Substitutions in a nanobody against a Rhodopirellula HEAT repeat protein

The target is a HEAT repeat domain-containing protein from Rhodopirellula.

Target sequence: MMSENELSLSELESLARQENVHGKTVDCLLALQSDDEEVRTWAAEVLSGSVEPTADEEEEMAGLLETVLYEGEDGESWSPLASDQLYWTATMLGRLPQIDASTAKVLQELADTSADALASAAKRARSVLGRLGK

Starting nanobody, numbered sequentially along the chain: EVQLVESGGGLVQPGGSLRLSCAASGFTLSDYLMSWVRQAPGKGLEWIGRIYIMGNIDYNPSLKSLVTISRDNSKNTLYLQMNSLRAEDTATYYCAREEARNLSRFAIWGQGTTVTVSS

A model of the two together, with the target as the first chain:
Amino acid sequence: MMSENELSLSELESLARQENVHGKTVDCLLALQSDDEEVRTWAAEVLSGSVEPTADEEEEMAGLLETVLYEGEDGESWSPLASDQLYWTATMLGRLPQIDASTAKVLQELADTSADALASAAKRARSVLGRLGK
Amino acid sequence: EVQLVESGGGLVQPGGSLRLSCAASGFTLSDYLMSWVRQAPGKGLEWIGRIYIMGNIDYNPSLKSLVTISRDNSKNTLYLQMNSLRAEDTATYYCAREEARNLSRFAIWGQGTTVTVSS
């Protein structure tokens, strides 16, 4: 995954003023790991209200969730930023009308974690799976 | 019964190529993280790479230019393509199913297939 054109603060502020933004979900999810706290804050704001994930973004979102989950395991713990990223990725997957079986399995991996650092993200994953009939 | 069976090993000359197969039975291969691992004679285990459920692939950086991992879900089979083989690639090659978030990441292994690279 190439992140050479990360969303800037001004771009995120612009997106936050819009509704039903398509095609920006993954870029916003990646911005949750920015070194800039304001970028992270605005990325969460955009994710909460402005973007509408589409079915063609499902595979990349599920892949991001899976890699963030397992990379944190290799590092012994998950940072608050990784936890937030997992939380929002699960939330965005929950906004899709349906998800593939493979996506559901990856969400179930997160839902089954017992690590305190991921409690919020795991709860979100369980809620999404319940709502989607998984 | 869960099984992994590696095949495709053998004798190959330096510079040659070889494709190893790992046939899975008793489970759906694409439901799990799967890895290739090798062990050269008298050495420890060396991780080669992993394919994720969603199809992303991580490689050992020192081997990335030499190997390609792929999977054919219709045949429930994992592959390791190796190119430009060298004598130091002589090893027994294993596929393994990873257990997510548990201490025993490689709880299920194949018996291995042996690759010998010599002139």
């Amino acid at each position: 995954m190439m992140s050479e054109n990360e969303l800037s603060l001004s771009e995120l502020e612009s997106l936050a003023r819009q509704e039903n933004v398509h095609g920006k979900t993954v870029d916003c999810l990646l911005a949750l790991q920015s070194d800039d706290e304001e970028v992270r804050t605005w990325a969460a704001e955009v994710l909460s209200g402005s973007v509408e994930p589409t079915a063609d973004e499902e595979e990349e979102m599920a892949g991001l969730l899976e890699t963030v989950l397992y990379e944190g395991e290799d590092g012994e713990s998950w940072s608050p930023l990784a936890s937030d990223q997992l939380y929002w990725t699960a939330t965005m997957l929950g906004r899709l009308p349906q998800i593939d079986a493979s996506t559901a399995k990856v969400l179930q991996e997160l839902a089954d974690t017992s690590a305190d650092a991921l409690a919020s993200a795991a709860k979100r994953a369980r809620s999404v799976l319940g709502r989607l009939g998984k | 019964e869960v099984q992994l069976v590696e095949s495709g090993g053998g004798l190959v000359q330096p510079g040659g190529s070889l494709r190893l197969s790992c046939a899975a039975s008793g489970f759906t291969l694409s439901d799990y993280l799967m890895s290739w691992v090798r062990q050269a004679p008298g050495k420890g285990l060396e991780w080669i790479g992993r394919i994720y459920i969603m199809g992303n692939i991580d490689y050992n950086p020192s081997l990335k230019s030499l190997v390609t991992i792929s999977r054919d879900n219709s045949k429930n089979t994992l592959y390791l393509q190796m190119n430009s083989l060298r004598a130091e690639d002589t090893a027994t090659y294993y596929c393994a199913r990873e257990e997510a978030r548990n201490l025993s990441r490689f709880a299920i292994w194949g018996q291995g297939t042996t690759v010998t690279v010599s002139s």

All structures and effects of substitutions described here are inferred from computer predictions, not measured.

1. The first variant combines Met54→Thr in CDR2 with Ala100→Val in CDR3. Met54 lies against the target's helical residues Glu59, Ala62, Gly63, Ser102 and Val106, and its backbone hydrogen-bonds to Glu66. Ala100 only grazes target Tyr70 and Glu109. Is binding increased, decreased or unchanged? Prediction: decreased. The variant has no reliable placement on the target. Threonine may be too short to cover methionine's patch, but the valine could also be responsible. The starting design remains the incumbent, the best design so far.

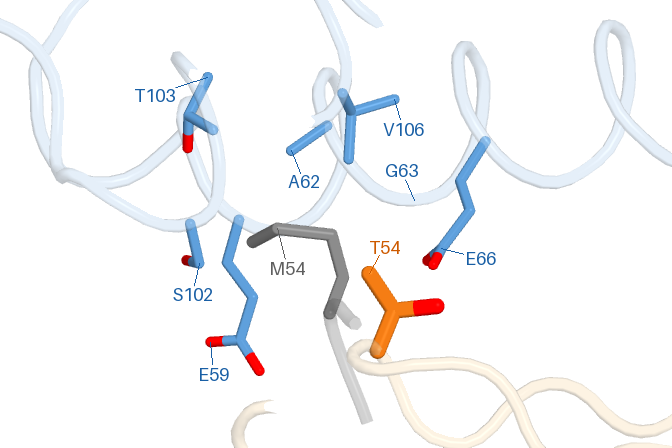
Met54→Thr near target Glu59, Ala62, Glu66 and Val106, with the old side chain in gray, the new one in orange and target residues in blue. Only one of the repeated predictions is pictured each time, with dashes for its possible hydrogen bonds; only those that persist from model to model count as bonds in the text.

2. Met54→Lys, on its own, puts a positive charge where methionine meets the target between Glu59 and Val106. Is it harmful or helpful to the complex? Prediction: neither; roughly neutral. Lys54 keeps the backbone bond and most of the packing, while adding salt bridges to target Glu59 and Asp100 and hydrogen bonds to Ser102 and Thr103. The cost of drawing a charged group out of water may cancel these gains. The incumbent keeps Met54.

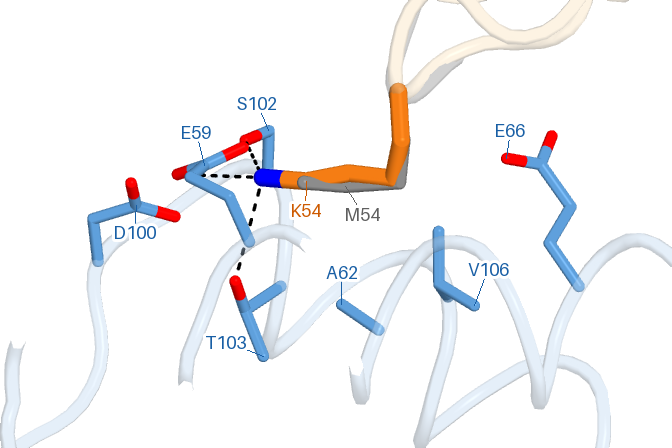
Met54→Lys with target Glu59, Glu66, Asp100, Ser102 and Thr103.

3. Ile53→Leu in CDR2 is paired with Ala100→Val. Ile53 touches target Glu66 and Val106 and bonds to Glu66 through its backbone, while Ala100 sits at the edge of contact with Tyr70 and Glu109. Is this variant a stronger or weaker binder than the incumbent? Prediction: weaker. No dependable complex emerges, and both substitutions are dropped. Val100 now appears in two setbacks, which makes it a suspect, although leucine's different branching could also spoil the fit.

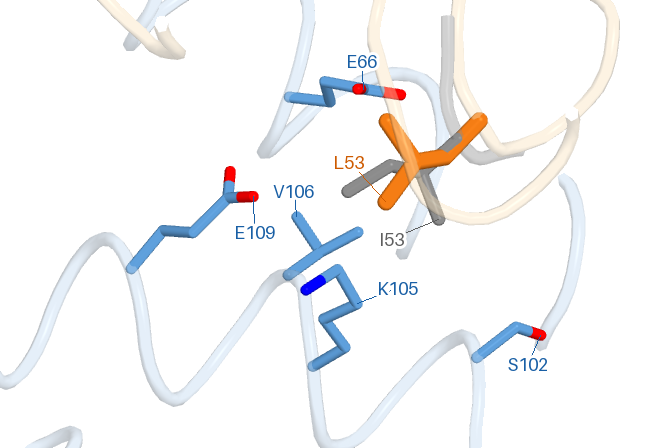
Ile53→Leu with target Glu66, Lys105 and Val106.

4. Asp31→Tyr in CDR1 comes with Asn102→Ser in CDR3. The binder's Asp31 rests against target Lys105, and its Asn102 brushes target Glu73. Does binding rise, fall or stay the same? Prediction: it falls. The binding position becomes uncertain, so new contacts cannot be read. Removing a negative charge beside a lysine is a plausible cause, though the serine's share is unknown. The incumbent stands.

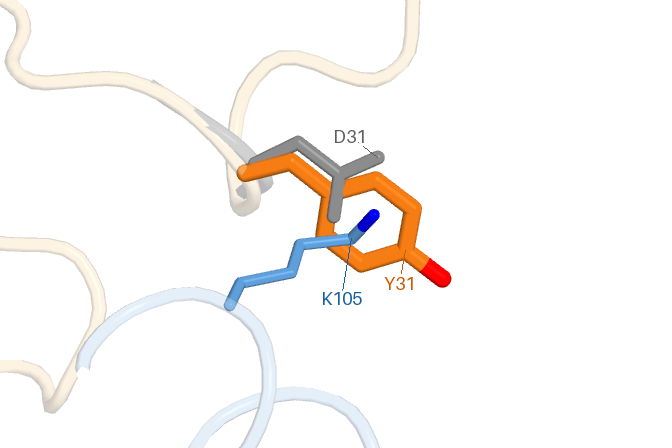
Asp31→Tyr beside target Lys105, with the variant overlaid on the earlier design's pose.

5. Leu33→Ala shrinks a CDR1 residue that leans on target Tyr70, and Ala100→Phe enlarges a CDR3 residue that scarcely reaches the same tyrosine. Is the pair harmful or helpful to the complex? Prediction: helpful. Phe100 settles against target Leu69, Tyr70 and Trp78, and Ala33 still touches Tyr70. Binder Arg50 also gains contact with Tyr70, while binder Glu98 comes close to the like-charged target Glu73. The phenyl ring probably covers a hydrophobic patch that alanine leaves open, and the smaller residue 33 may make room, but their effects cannot be separated. Both are carried forward.

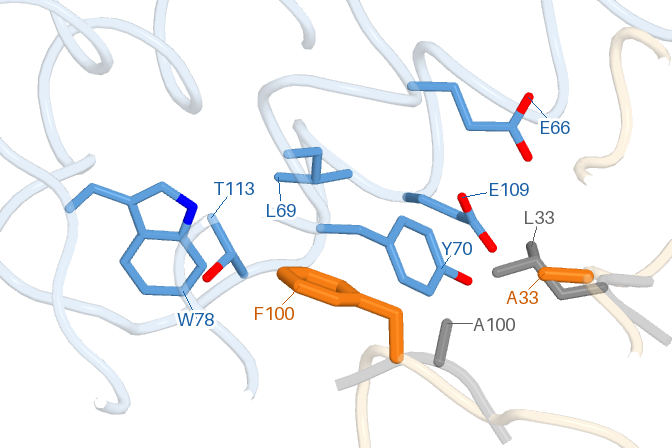
Ala100→Phe and Leu33→Ala with target Leu69, Tyr70, Trp78 and Glu109.

6. Met54→Tyr places a ring where methionine lies over target Ala62, Gly63 and Val106, and Glu98→Asn removes the CDR3 charge near target Glu73. Is this variant a stronger or weaker binder than the incumbent? Prediction: far weaker. It finds no convincing pose and is discarded. Relieving a repulsion should in principle help, so suspicion falls on fitting a rigid ring into the space of a flexible chain. Glu98 may also have a value of its own.

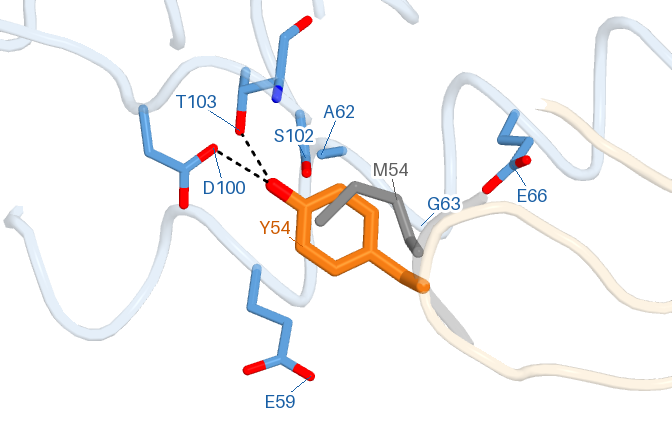
Met54→Tyr with target Glu59, Ala62, Gly63 and Ser102.

7. Tyr52→Lys and Ile53→Tyr alter neighbours in CDR2. Tyr52 lies along target Glu66, Thr67 and Tyr70, and Ile53 spans Glu66 and Val106. Is binding increased, decreased or unchanged? Prediction: greatly decreased. With no trustworthy arrangement to inspect, the reason is a guess: lysine gives up a flat packing surface, and tyrosine may be too bulky at position 53. Neither is kept.

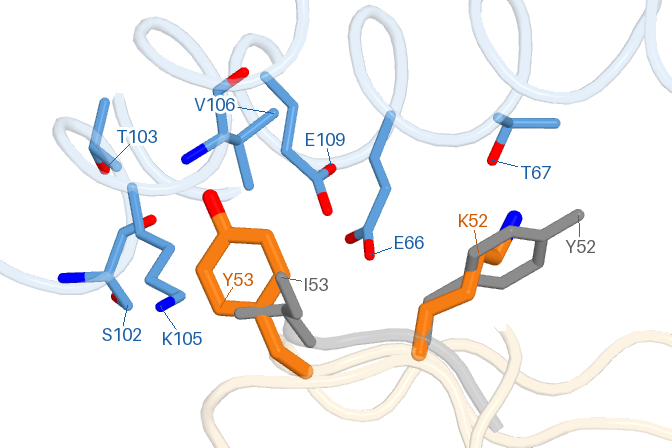
Ile53→Tyr and Tyr52→Lys overlaid on the earlier design's pose, near target Glu66, Thr67, Lys105 and Val106.

8. Leu29→Ile in CDR1 and Ala107→Asp in CDR3 change residues that have no consistent contact with the target. Are they harmful or helpful to the complex? Prediction: helpful. Neither new residue makes steady contact either, so direct interactions do not explain the gain. The close approach of binder Glu98 to target Glu73 disappears, hinting at a small loop adjustment that eases repulsion. Both substitutions join the incumbent.

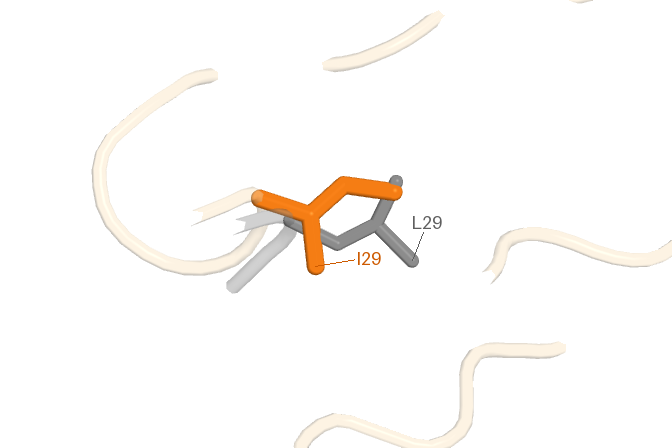
Leu29→Ile, with no target residue near enough to be drawn.

9. Arg50→Ser accompanies Ile53→Tyr in CDR2. Arg50 touches target Tyr70, while Ile53 now meets Glu66, Lys105 and Val106 and retains its backbone bond to Glu66. Does this variant bind more strongly or more weakly than the incumbent? Prediction: much more weakly. Its placement is unresolved, and it is set aside. Both variants containing Tyr53 so far fare very badly, consistent with crowding against the target helices, but each also replaces a residue that contacts Tyr70.

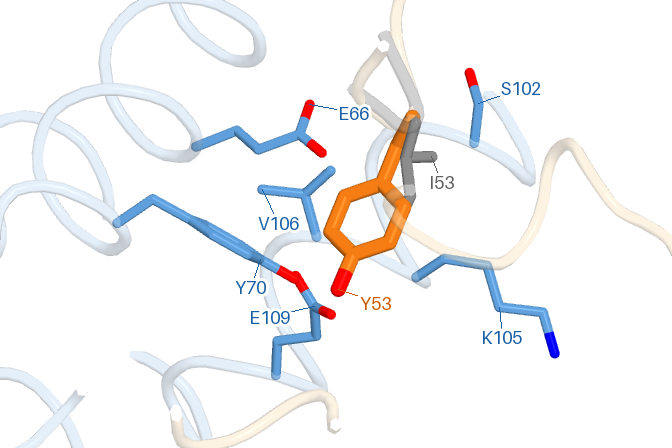
Ile53→Tyr overlaid on the earlier design's pose, with target Glu66, Tyr70, Lys105 and Val106.

10. Glu98→Ile is a single substitution in CDR3, where the incumbent's glutamate now rests on target Tyr70. Does it increase binding, decrease it or leave it unchanged? Prediction: it decreases binding. Ile98 hardly reaches Tyr70. Elsewhere, binder Asp31 loses contact with target Lys105, and binder Arg101 loses its packing and salt bridge with target Asp112. The shorter, branched side chain seems to disturb how the loops sit, so a more hydrophobic residue is no sure improvement beside an aromatic ring. Glu98 stays.

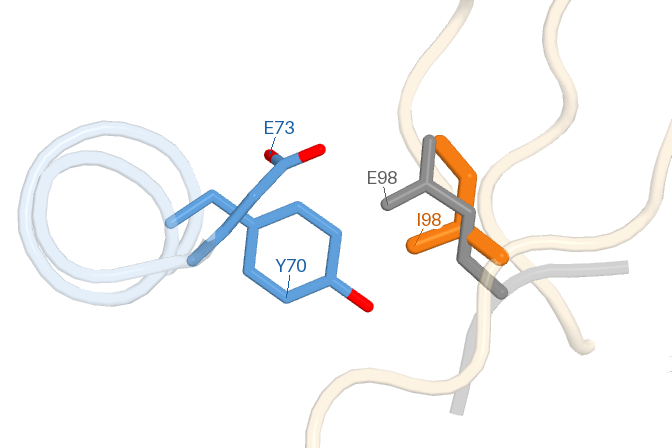
Glu98→Ile with target Tyr70 and Glu73.

11. Glu99→Ser and Arg101→Lys flank Phe100 in CDR3. Glu99 has no lasting target contact, whereas Arg101 lies against target Asp112 and forms a salt bridge with it. Is the pair harmful or helpful? Prediction: helpful. Ser99 just skims target Glu109, and Lys101 only grazes Asp112, without the salt bridge. However, the backbone of binder Phe100 gains a hydrogen bond to target Glu109, and binder Ile53 gains contact with target Ser102. Removing the acid at position 99 may let the loop settle against this acidic surface, though neither substitution is tested alone. Both are carried forward.

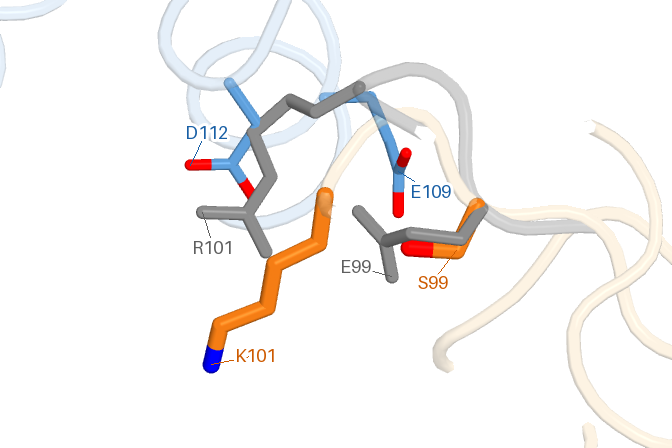
Arg101→Lys and Glu99→Ser near target Glu109 and Asp112, with the earlier binder overlaid on the variant's pose.

12. Tyr52→Glu is combined with Lys101→Tyr. Tyr52 presses against target Glu66 and Tyr70, and Lys101 makes only glancing contact with target Asp112. Is this variant a stronger or weaker binder than the incumbent? Prediction: far weaker. No well-defined complex results, and the incumbent holds. Glu52 would trade aromatic packing for a negative charge next to Glu66, while Tyr101 removes a positive charge near Asp112; either could contribute.

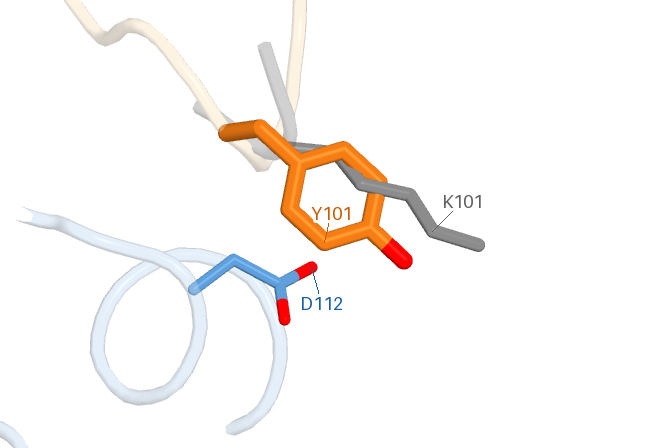
Lys101→Tyr beside target Asp112, with the variant overlaid on the earlier design's pose.

13. Met54→Ser and Phe100→Val shorten two side chains. Met54 still covers the target patch around Ala62 and Val106, and Phe100 by now touches target Leu69, Tyr70, Glu73, Trp78, Glu109 and Thr113. Is binding increased, decreased or unchanged? Prediction: greatly decreased. Ser54 keeps the backbone bond to target Glu66 and adds another hydrogen bond to it, but loses methionine's packing. Val100 reaches only Leu69 and Tyr70 and lacks the backbone bond to Glu109. Both sites appear to need reach, which an extra hydrogen bond does not replace. The variant is dropped.

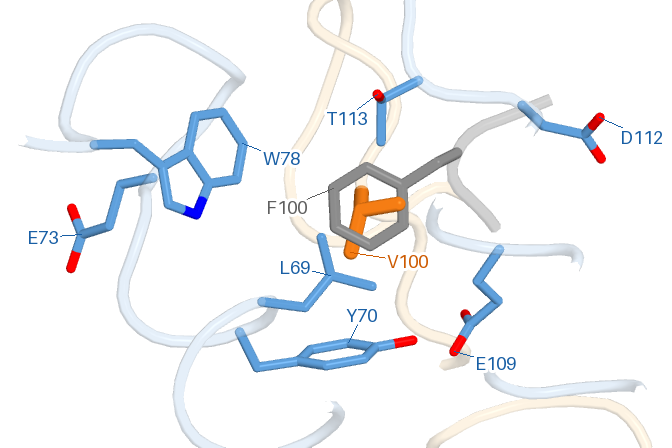
Phe100→Val with target Leu69, Tyr70, Trp78, Glu109 and Thr113.

14. Met54→Lys is made again, now in the current incumbent, where methionine still contacts target Glu59, Ala62, Gly63, Ser102 and Val106. Is it harmful or helpful to the complex? Prediction: helpful. Lys54 forms a salt bridge with target Glu59 and hydrogen bonds with Ser102 and Thr103, lies along Ala62, Glu66, Ser102 and Val106, and keeps the backbone bond. Binder Ile53 gives up its packing against Glu66. Lysine plausibly supplies a methionine-like stem with a tip suited to the polar rim. The same substitution was neutral in variant 2, so its value seems to depend on the intervening changes, in a way the contacts do not explain. Lys54 is adopted.

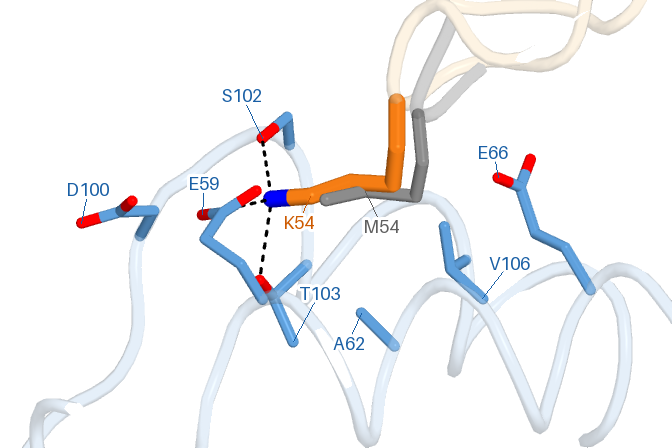
Met54→Lys with target Glu59, Ala62, Ser102, Thr103 and Val106.

15. Arg50→Glu in CDR2 comes with Arg105→Ser in CDR3. Arg50 leans on target Tyr70, and the binder's Arg105 hydrogen-bonds to the target backbone at Tyr70 and Gly72. Does this variant bind more strongly or more weakly than the incumbent? Prediction: much more weakly. It cannot be placed with confidence and is not kept. Serine is probably too short to make those bonds, and removing two positive charges while adding a negative one is likely to suit this acidic target poorly.

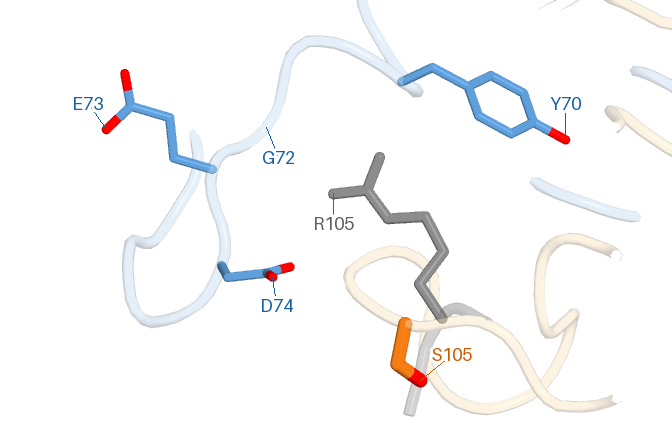
Arg105→Ser overlaid on the earlier design's pose, with target Tyr70, Gly72, Glu73 and Asp74.

16. Asp58→Lys reverses the charge of a CDR2 residue that makes no regular contact with the target. Is binding increased, decreased or unchanged? Prediction: essentially unchanged. Lys58 reaches target Glu71 and forms a salt bridge, but binder Arg105 loses its hydrogen bond to the backbone of target Gly72. The two effects may offset each other, or a peripheral salt bridge may simply be worth little. The incumbent keeps Asp58.

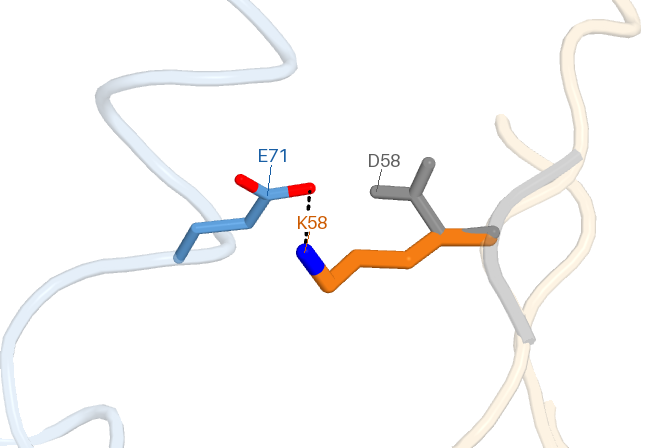
Asp58→Lys with target Glu71.

The best design overall is variant 14, which carries Leu29→Ile, Leu33→Ala, Met54→Lys, Glu99→Ser, Ala100→Phe, Arg101→Lys and Ala107→Asp. It is predicted to bind far better than the starting nanobody, and its interface is modelled with confidence.

Final sequence: EVQLVESGGGLVQPGGSLRLSCAASGFTISDYAMSWVRQAPGKGLEWIGRIYIKGNIDYNPSLKSLVTISRDNSKNTLYLQMNSLRAEDTATYYCARESFKNLSRFDIWGQGTTVTVSS

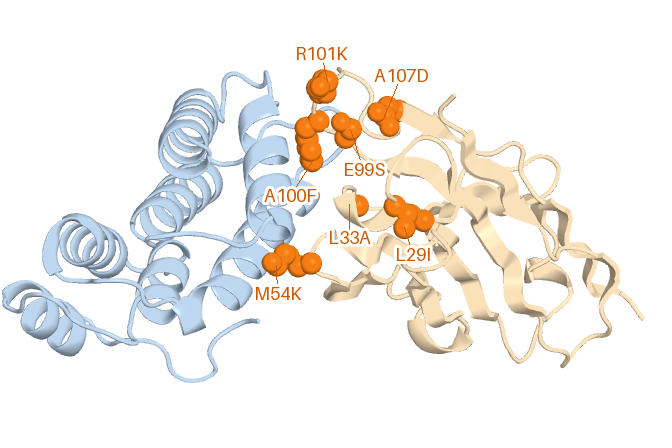
The whole final complex, with the target in pale blue, the binder in pale orange and the side chains that differ from the start as orange spheres.

Against this target, the predictions favor a binder with two main anchors. One is a large aromatic residue at CDR3 position 100, where phenylalanine covers target Leu69, Tyr70 and Trp78 and bonds through its backbone to Glu109. The other is CDR2, with an aromatic Tyr52, a compact hydrophobic Ile53 and a long, flexible residue at 54. The backbones of 53 and 54 hold target Glu66, and in the final setting lysine does best at 54, reaching target Glu59, Ser102 and Thr103.

Around these anchors, the favored design surrounds target Tyr70 with a small Ala33 and the longer Arg50 and Glu98, and uses Arg105 to bond to the nearby target backbone. Binder Asp31 pairs with target Lys105, and a neutral Ser99 and basic Lys101 sit near target Glu109 and Asp112.

The predictions argue against short side chains at binder positions 54 and 100, tyrosine at 53 or 54, isoleucine at 98, a charged residue at 52, and loss of Asp31 or the arginines at 50 and 105. Apart from Ile98, these warnings come from paired substitutions and are less certain individually. They also suggest that an added salt bridge is not enough in itself, and that charge is best placed where the existing packing and backbone hydrogen bonds largely survive.